The target is a cold-shock domain (CSD) protein from Companilactobacillus, possibly one domain of a longer chain: MFTGKIVRFNKQRGFGFINNGDSDIFFFADSILNREDFYIQEGLEADFEVAPGYKGPQAVNITIKESEAE

The starting binder is an antibody Fv: VH: EVQLVQSGAEVKKPGSSVKVSCKASGYSFSYSDFSWVRQAPGQGLEWMGVIILIIDDTNYAQKFQGRVTITADESTSTAYMELSSLRSEDTAVYYCARKNYSSSNYGTYWGQGTLVTVSS VL: NFMLTQPHSVSESPGKTVTISCTRSSGKFGSRSVQWYQQRPGSAPTTVIYEDNKRASGVPDRFSGSIDSSSNSASLTISGLKTEDEADYYCQSVDYDTDVTVFGGGTKLTVL

This is the structural model for those sequences.
């Protein structure tokens, strides 16, 4: 389980990157479990898992964290 | 260490095409983006487009749409930019730039540039 | 898309501080979306600042980057100017929604 920040999101192509402190980790938008609850954009924090991908690691089982304004 | 080595200078006639190569060092070639940027003599940097290797897709600047093709060959770790229907105003130095996303070589790196001269 | 506007030239004396601005015409800068490149005559650009304010490897700490959201402007600040800092400087930003990249027009820094 990792926590990171979305640093790039392309809505039309359905992909993005989450930064975990050292690197950006690729994700497909479809890997966001609670996608329908948020407007997906850079700056959101998320919990995720890392899986191997053919071209490199991928973030999977992504859960966007609630905004800090509770 | 990340290195980007581009092909040599070219002299081209108007109406022809040019294809510039950009060889990247190291592993993780496909976990990166490759952009092409040109610079006409005495001018600033002009973005031409990008190939996003993770999804095998491209995005071109509107000015170059229809004349530019950006490709990559994973087996040789080489990105390419082809510009067709050349005109004298296409005379420029063409740069490749690579954004690496892996932690071992994270960052943006530039090739040395390739001068393309379009004249008779 | 948006434009990035930089002053055409700036000059300052050795040992002094210069700030080069980069103003975005519309919309706000995305988080970590701004890079600064240095280019000496006859050479390829090199990265000096990435992700708004992070120094690239080997870049002295007298180089710094910042964003001012009230003016919708990014800035490159070089303190303790040295003659070797004389170069062209370009800001660059990306629209992460579309992956379109924009460069500023470049600023010629002269160290008198």
């Amino acid at each position: 389980m990792f926590t990171g920040k979305i640093v790039r999101f392309n809505k039309q192509r359905g992909f993005g990157f989450i930064n975990n402190g050292d690197s950006d980790i690729f994700f497909f938008a479809d890997s966001i479990l609670n996608r329908e609850d948020f407007y997906i954009q850079e700056g959101l924090e998320a919990d995720f898992e890392v899986a191997p991908g053919y071209k490199g690691p991928q973030a999977v089982n992504i859960t966007i964290k609630e905004s800090e304004a509770e | 260490e990340v290195q980007l080595v581009q092909s040599g200078a070219e002299v081209k006639k108007p109406g022809s095409s040019v294809k510039v190569s950009c060889k990247a060092s190291g592993y993780s070639f496909s976990y990166s983006d490759f952009s092409w940027v040109r610079q006409a003599p005495g001018q600033g940097l002009e973005w031409m487009g990008v190939i996003i290797l993770i999804i095998d897709d491209t995005n071109y600047a509107q000015k170059f749409q229809g004349r530019v093709t950006i490709t990559a060959d994973e087996s040789t770790s080489t990105a390419y930019m082809e510009l067709s229907s050349l005109r004298s105003e296409d005379t420029a130095v063409y740069y490749c730039a690579r954004k690496n996303y892996s932690s071992s070589n994270y960052g943006t790196y530039w090739g040395q540039g390739t001068l393309v001269t379009v004249s008779s | 898309n948006f434009m990035l506007t930089q002053p055409h030239s700036v000059s300052e004396s050795p040992g002094k501080t210069v700030t080069i601005s980069c103003t975005r015409s519309s919309g706000k800068f995305g988080s970590r979306s701004v890079q600064w490149y240095q280019q000496r005559p006859g050479s390829a650009p090199t990265t000096v600042i990435y992700e708004d304010n992070k120094r690239a490897s080997g870049v002295p700490d007298r180089f710094s980057g910042s964003i001012d959201s009230s003016s919708n402007s990014a800035s490159l600040t070089i303190s303790g100017l040295k003659t070797e800092d004389e170069a062209d400087y370009y800001c660059q930003s990306v629209d992460y929604d579309t992956d379109v990249t924009v460069f500023g027009g470049g600023t010629k820094l002269t160290v008198l």

The site lies mostly on the target's strands. Phe15, Phe17 and Phe26 form an aromatic patch, which Gly56 and Pro57 extend. Around it are the positive Arg8, Arg13 and Lys55 and the negative Asp24 and Glu42. Binder residues carry H: or L: for the heavy or light chain, target residues have no prefix, and numbering is sequential along each chain. All structures and binding changes here are computed predictions, not observations.

At the outset, H:Ile52, H:Ile54 and H:Ile55 cover Phe15 and Phe26. H:Tyr31 lies against Phe26, Gly56 and Pro57 and hydrogen-bonds to the backbone of Asp24, Phe26 and Pro57. Binder aspartates pair with the positive residues. Each round mutates the working design, meaning the best so far.

Round 1 combines H:Ile55Phe and L:Gly30Arg, and the variant is predicted to lose affinity. The new ring keeps Arg13 and Phe15 but trades Phe26 for Phe28, while the arginine only grazes Gln12. The binder shifts, and H:Tyr31 loses its bonds to Asp24 and Phe26. Extra bulk may displace the heavy-chain loops, though either mutation could be responsible.

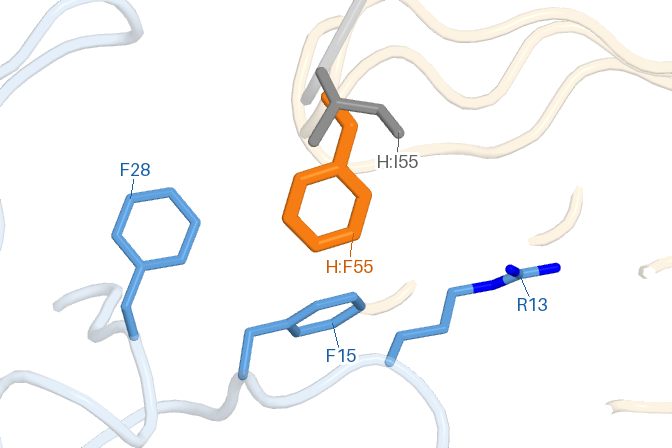
H:Ile55Phe near Arg13, Phe15 and Phe28, with the old binder laid onto the new pose (old side chain gray, new orange, target residues blue). In every panel, a dashed line is a polar contact in that particular model; the text goes by what most predictions agree on, which may be fewer bonds.

Round 2 pairs H:Tyr31Leu with L:Tyr96Gln, which the model says likely diminishes binding. Leucine gives up the tyrosine's packing and backbone bonds and merely brushes Lys55. Glutamine replaces a ring that rested on Val7, Arg8 and Glu42, and makes only glancing contacts. Both losses plausibly contribute.

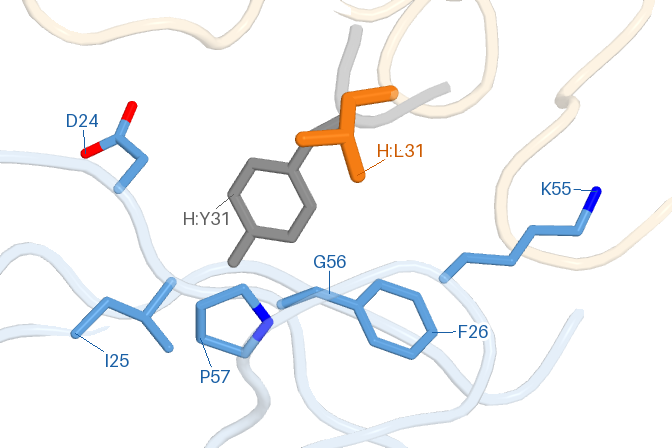
H:Tyr31Leu with Asp24 to Phe26 and Lys55 to Pro57.

For H:Tyr31Phe with H:Asp33Tyr in round 3, the predicted verdict is unfavorable. Phenylalanine still lies along Gly56 and Pro57, but it has no hydroxyl to bond with the target backbone. H:Tyr33 exchanges a salt bridge to Arg8 for packing against Arg8 and Phe15. The added packing seems a poor substitute for these polar interactions.

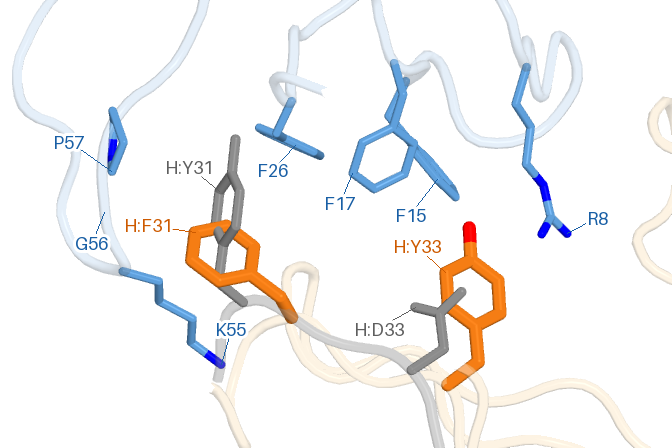
H:Tyr31Phe and H:Asp33Tyr with Arg8, Phe15, Phe17, Phe26 and Lys55 to Pro57.

Engineered into the working design in round 4, H:Tyr31Phe, H:Leu53Met and L:Arg32Lys greatly loosen predicted binding. The original residues engage the target backbone, Lys55 and Val7, respectively. The variant cannot be placed reliably on the target, so there are no new contacts from which to apportion the loss.

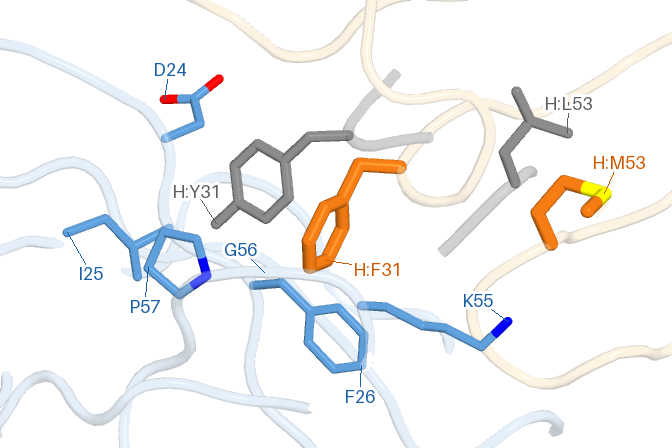
H:Tyr31Phe and H:Leu53Met with Asp24 to Phe26 and Lys55 to Pro57.

Round 5 tries H:Ile54Asp alone; binding drops sharply, per the model. Again no dependable pose emerges. The isoleucine sits against Phe26, and a carboxylate there would probably have to shed its water without finding a polar partner.

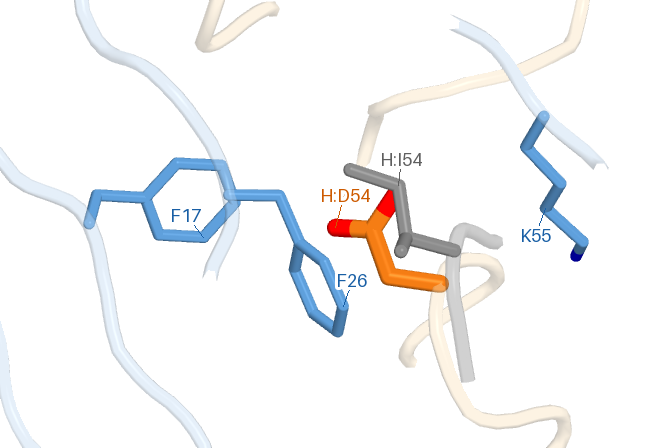
H:Ile54Asp with Phe17, Phe26 and Lys55.

Round 6 introduces H:Ile54Val and L:Ser33Gly, and this variant is expected to gain affinity. Valine, one carbon smaller and still nonpolar, keeps Phe26 and also meets Phe17. H:Tyr31 now reaches Phe17 too, and H:Ser103 hydrogen-bonds to Ser23. The smaller side chain may let the loops settle more closely. Neither L:Ser33 nor its replacement contacts the target consistently, but an indirect contribution is possible. Both mutations enter the working design.

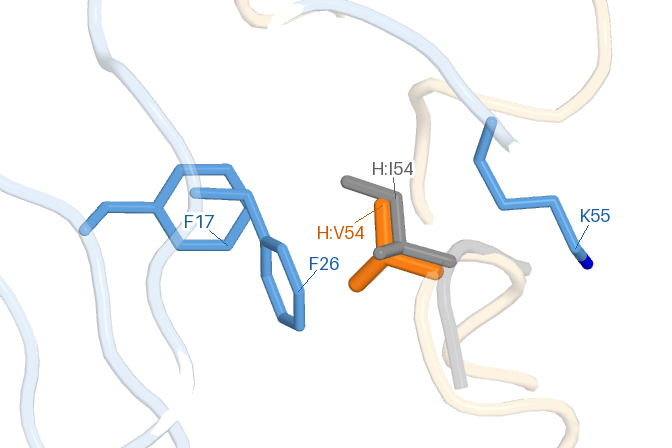
H:Ile54Val with Phe17, Phe26 and Lys55.

Round 7 brings H:Ser103Lys, L:Asp97Ser and L:Val100Ile, which by the model's account likely have no net effect on binding. Lysine exchanges serine's side-chain hydrogen bonds to Asp22 and Ser23 for a salt bridge to Asp22, perhaps an even trade. L:Ser97, like the aspartate, only skims the target, and L:Ile100 makes no lasting contact. None is retained.

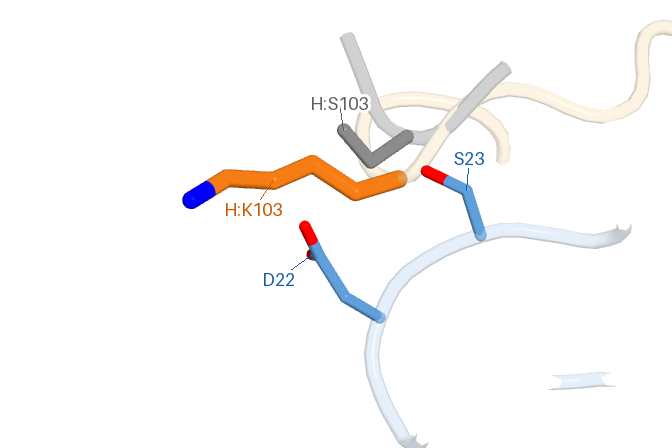
H:Ser103Lys with Asp22 and Ser23.

For L:Arg32Asn in round 8, the computed verdict is strongly unfavorable. In the working design this arginine lies against Val7 and forms a salt bridge with Asp24. The short, neutral asparagine does neither. The pose moves, and H:Tyr31 loses its bonds to Asp24 and Phe26, suggesting that the arginine's reach and charge help orient the whole Fv.

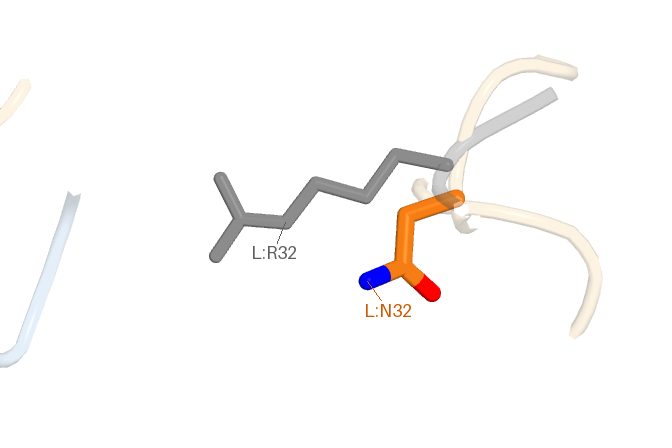
L:Arg32Asn, with the old binder laid onto the new pose and no target residue near enough to draw.

Built into the working design in round 9, H:Ser28Thr and H:Asn59Pro loosen modelled binding. Threonine, like serine, hardly reaches Lys55. Proline loses a faint contact with Arg13, and the backbone bond from neighboring H:Thr58 to Arg13 disappears, as does the contact of H:Val54 with Phe17. Proline's restricted backbone is the likelier cause, although it is not tested alone.

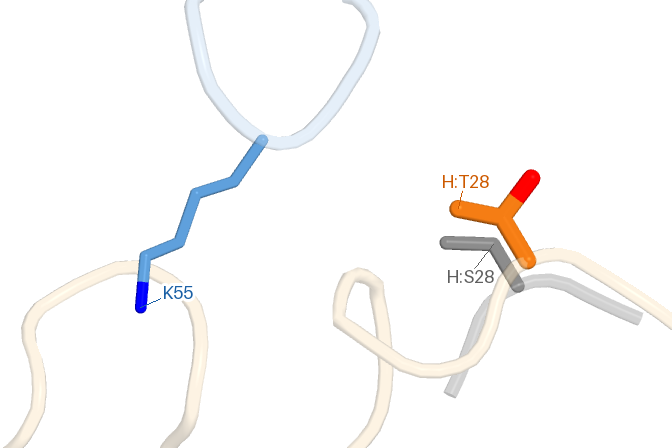
H:Ser28Thr with Lys55.

Round 10 tries H:Leu53Glu; predicted binding falls steeply. Glutamate keeps the backbone bond to Lys55 and even adds a salt bridge to it. However, H:Tyr31 loses its bonds to Asp24 and Phe26. Leucine may support the nonpolar surroundings that position this tyrosine, a role that a new charge pair would not replace.

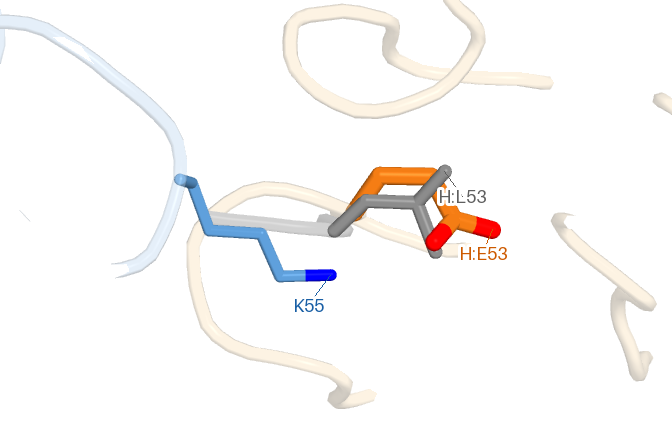
H:Leu53Glu with Lys55.

In round 11, the H:Ser103Gly variant is predicted to keep about the affinity of the working design. Side-chain contacts with Asp22 and Ser23 vanish, while the backbone bond to Ser23 survives. The serine side chain therefore appears to contribute little. The working design is unchanged.

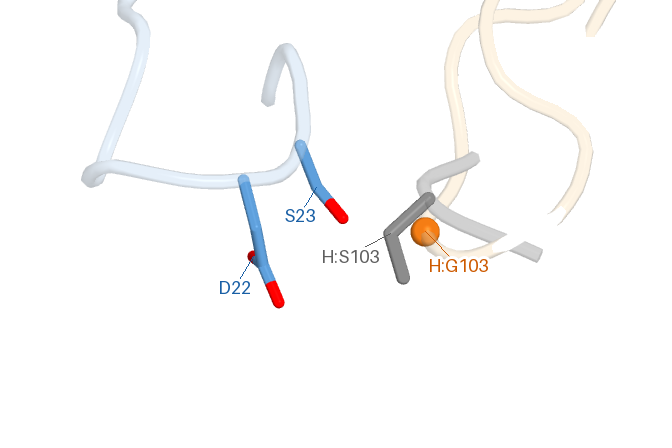
H:Ser103Gly with Asp22 and Ser23.

Round 12 makes H:Tyr31Trp, which according to the model likely diminishes binding. Tryptophan still rests on Phe26 and Pro57 but loses Phe17, Gly56 and every bond to the target backbone. This single mutation supports what rounds 2 and 3 suggest: the site seems to suit a ring of tyrosine's size tipped with a hydroxyl.

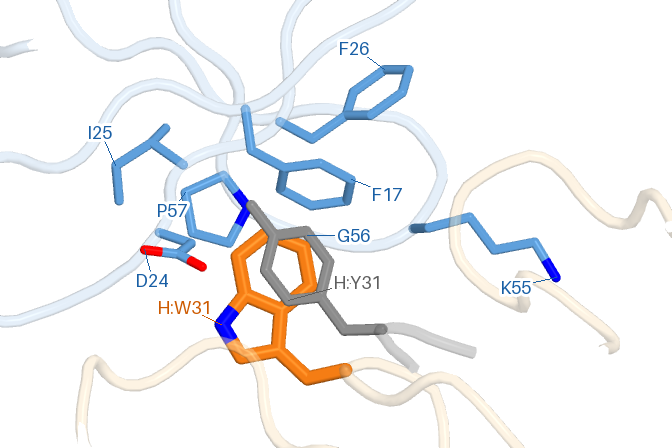
H:Tyr31Trp with Phe17, Asp24 to Phe26 and Lys55 to Pro57.

For L:Asp97Ser alone in round 13, the predicted verdict is favorable. Both residues brush Phe9 and Asn10, and serine also grazes Lys11. Elsewhere H:Asn59 gains a hydrogen bond to Arg13, while H:Ser103 loses its bonds to Ser23. These contacts do not clearly explain the gain, which the accompanying mutations may have masked in round 7. L:Ser97 joins the working design.

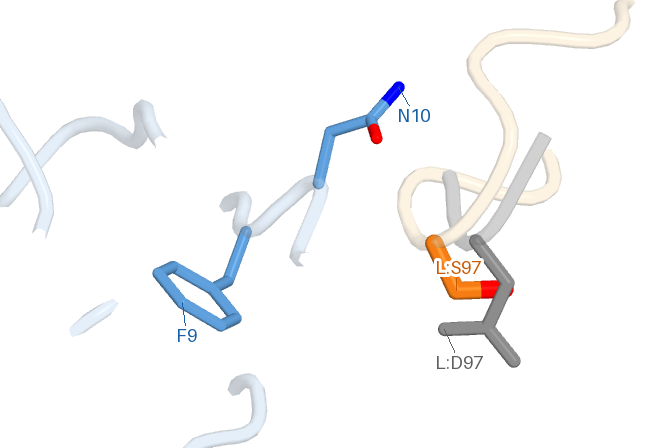
L:Asp97Ser with Phe9 and Asn10.

Added in round 14, H:Asn105Arg and L:Gly30Ser roughly preserve computed binding. The heavy-chain position has no stable target contact before or after, and the light-chain position stays at the fringe of Glu42. Neither appears to gain a partner, and neither is carried forward.

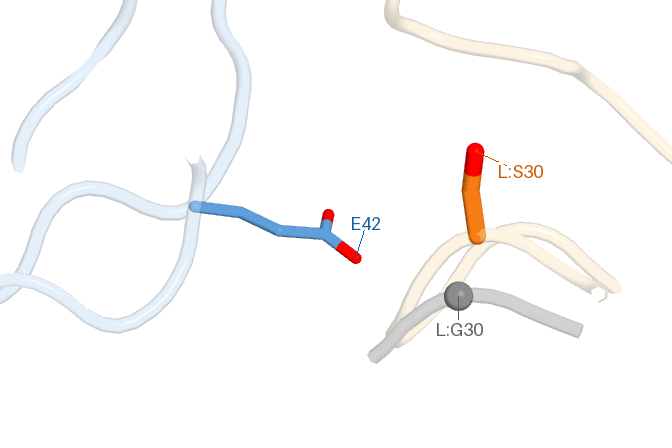
L:Gly30Ser with Glu42, the old binder laid onto the new pose.

Round 15 tries H:Ser102Leu, L:Ser31Pro and L:Asp99Glu; binding rises, per the model. Both serines were marginal contacts, whereas leucine now lies against Pro57 and proline against Glu42. Glutamate retains aspartate's salt bridge to Arg8 and hydrogen bond to Asn10, and its longer chain also packs against Asn10. The set seems to add contact surface while sparing the polar anchors, and all three are kept.

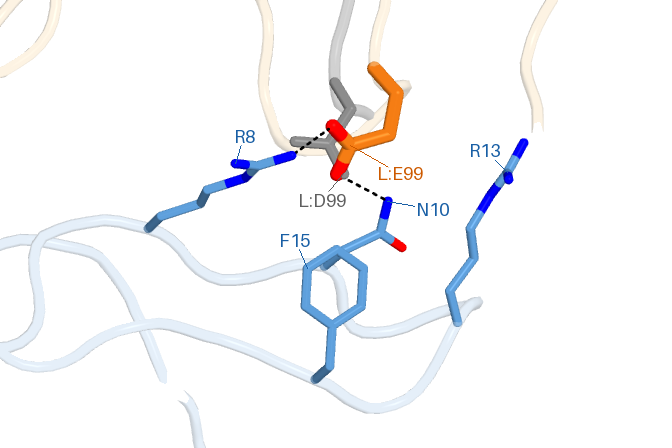
L:Asp99Glu with Arg8, Asn10, Arg13 and Phe15.

Round 16 combines H:Ser103Gly with the reversions L:Pro31Ser and L:Glu99Asp, and the variant is expected to keep much the same affinity. The added packing against Glu42 and Asn10 goes, as does the bond from H:Tyr31 to Asp24, while glycine makes a backbone bond to Ser23. Since H:Ser103Gly is neutral in round 11, the remaining H:Leu102 may account for the preceding gain, but no variant isolates it. The working design stands.

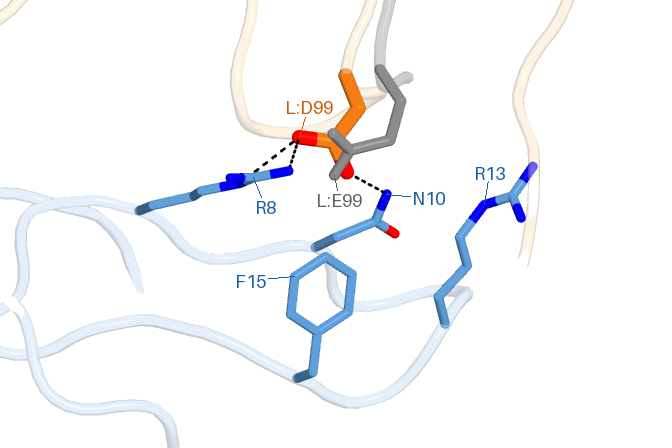
L:Glu99Asp with Arg8, Asn10, Arg13 and Phe15.

The best design overall is that of round 15, which has a confidently modelled interface and is predicted to bind far better than the start. It carries H:Ile54Val, H:Ser102Leu, L:Ser31Pro, L:Ser33Gly, L:Asp97Ser and L:Asp99Glu.

Its sequence is: VH: EVQLVQSGAEVKKPGSSVKVSCKASGYSFSYSDFSWVRQAPGQGLEWMGVIILVIDDTNYAQKFQGRVTITADESTSTAYMELSSLRSEDTAVYYCARKNYLSSNYGTYWGQGTLVTVSS VL: NFMLTQPHSVSESPGKTVTISCTRSSGKFGPRGVQWYQQRPGSAPTTVIYEDNKRASGVPDRFSGSIDSSSNSASLTISGLKTEDEADYYCQSVDYSTEVTVFGGGTKLTVL

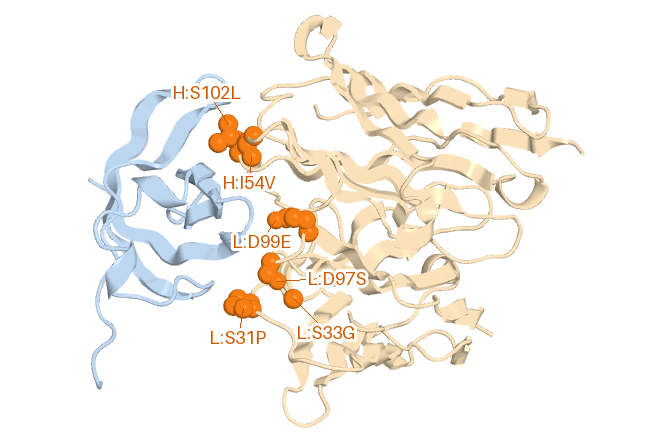
The final complex, with the target pale blue, the binder pale orange and side chains that differ from the start as orange spheres.

Against this target, the predictions favor aliphatic side chains over the aromatic patch, as in H:Ile52, H:Val54 and H:Ile55, alongside H:Leu53. They favor H:Tyr31, which both packs on the patch and bonds to the target backbone, and the long, positive L:Arg32 spanning Val7 and Asp24. The best design also sets H:Tyr101 against Phe17 and H:Leu102 against Pro57, with acidic residues facing Arg8 (H:Asp33, L:Glu99), Arg13 (H:Asp57) and Lys55 (H:Asp56, H:Glu74). Serine is preferred to aspartate at L:97, while H:103 appears tolerant. The predictions argue against acidic residues at H:53 or H:54, against replacing H:Tyr31 or L:Arg32 and, less certainly, against large rings at H:33 or H:55 and proline at H:59.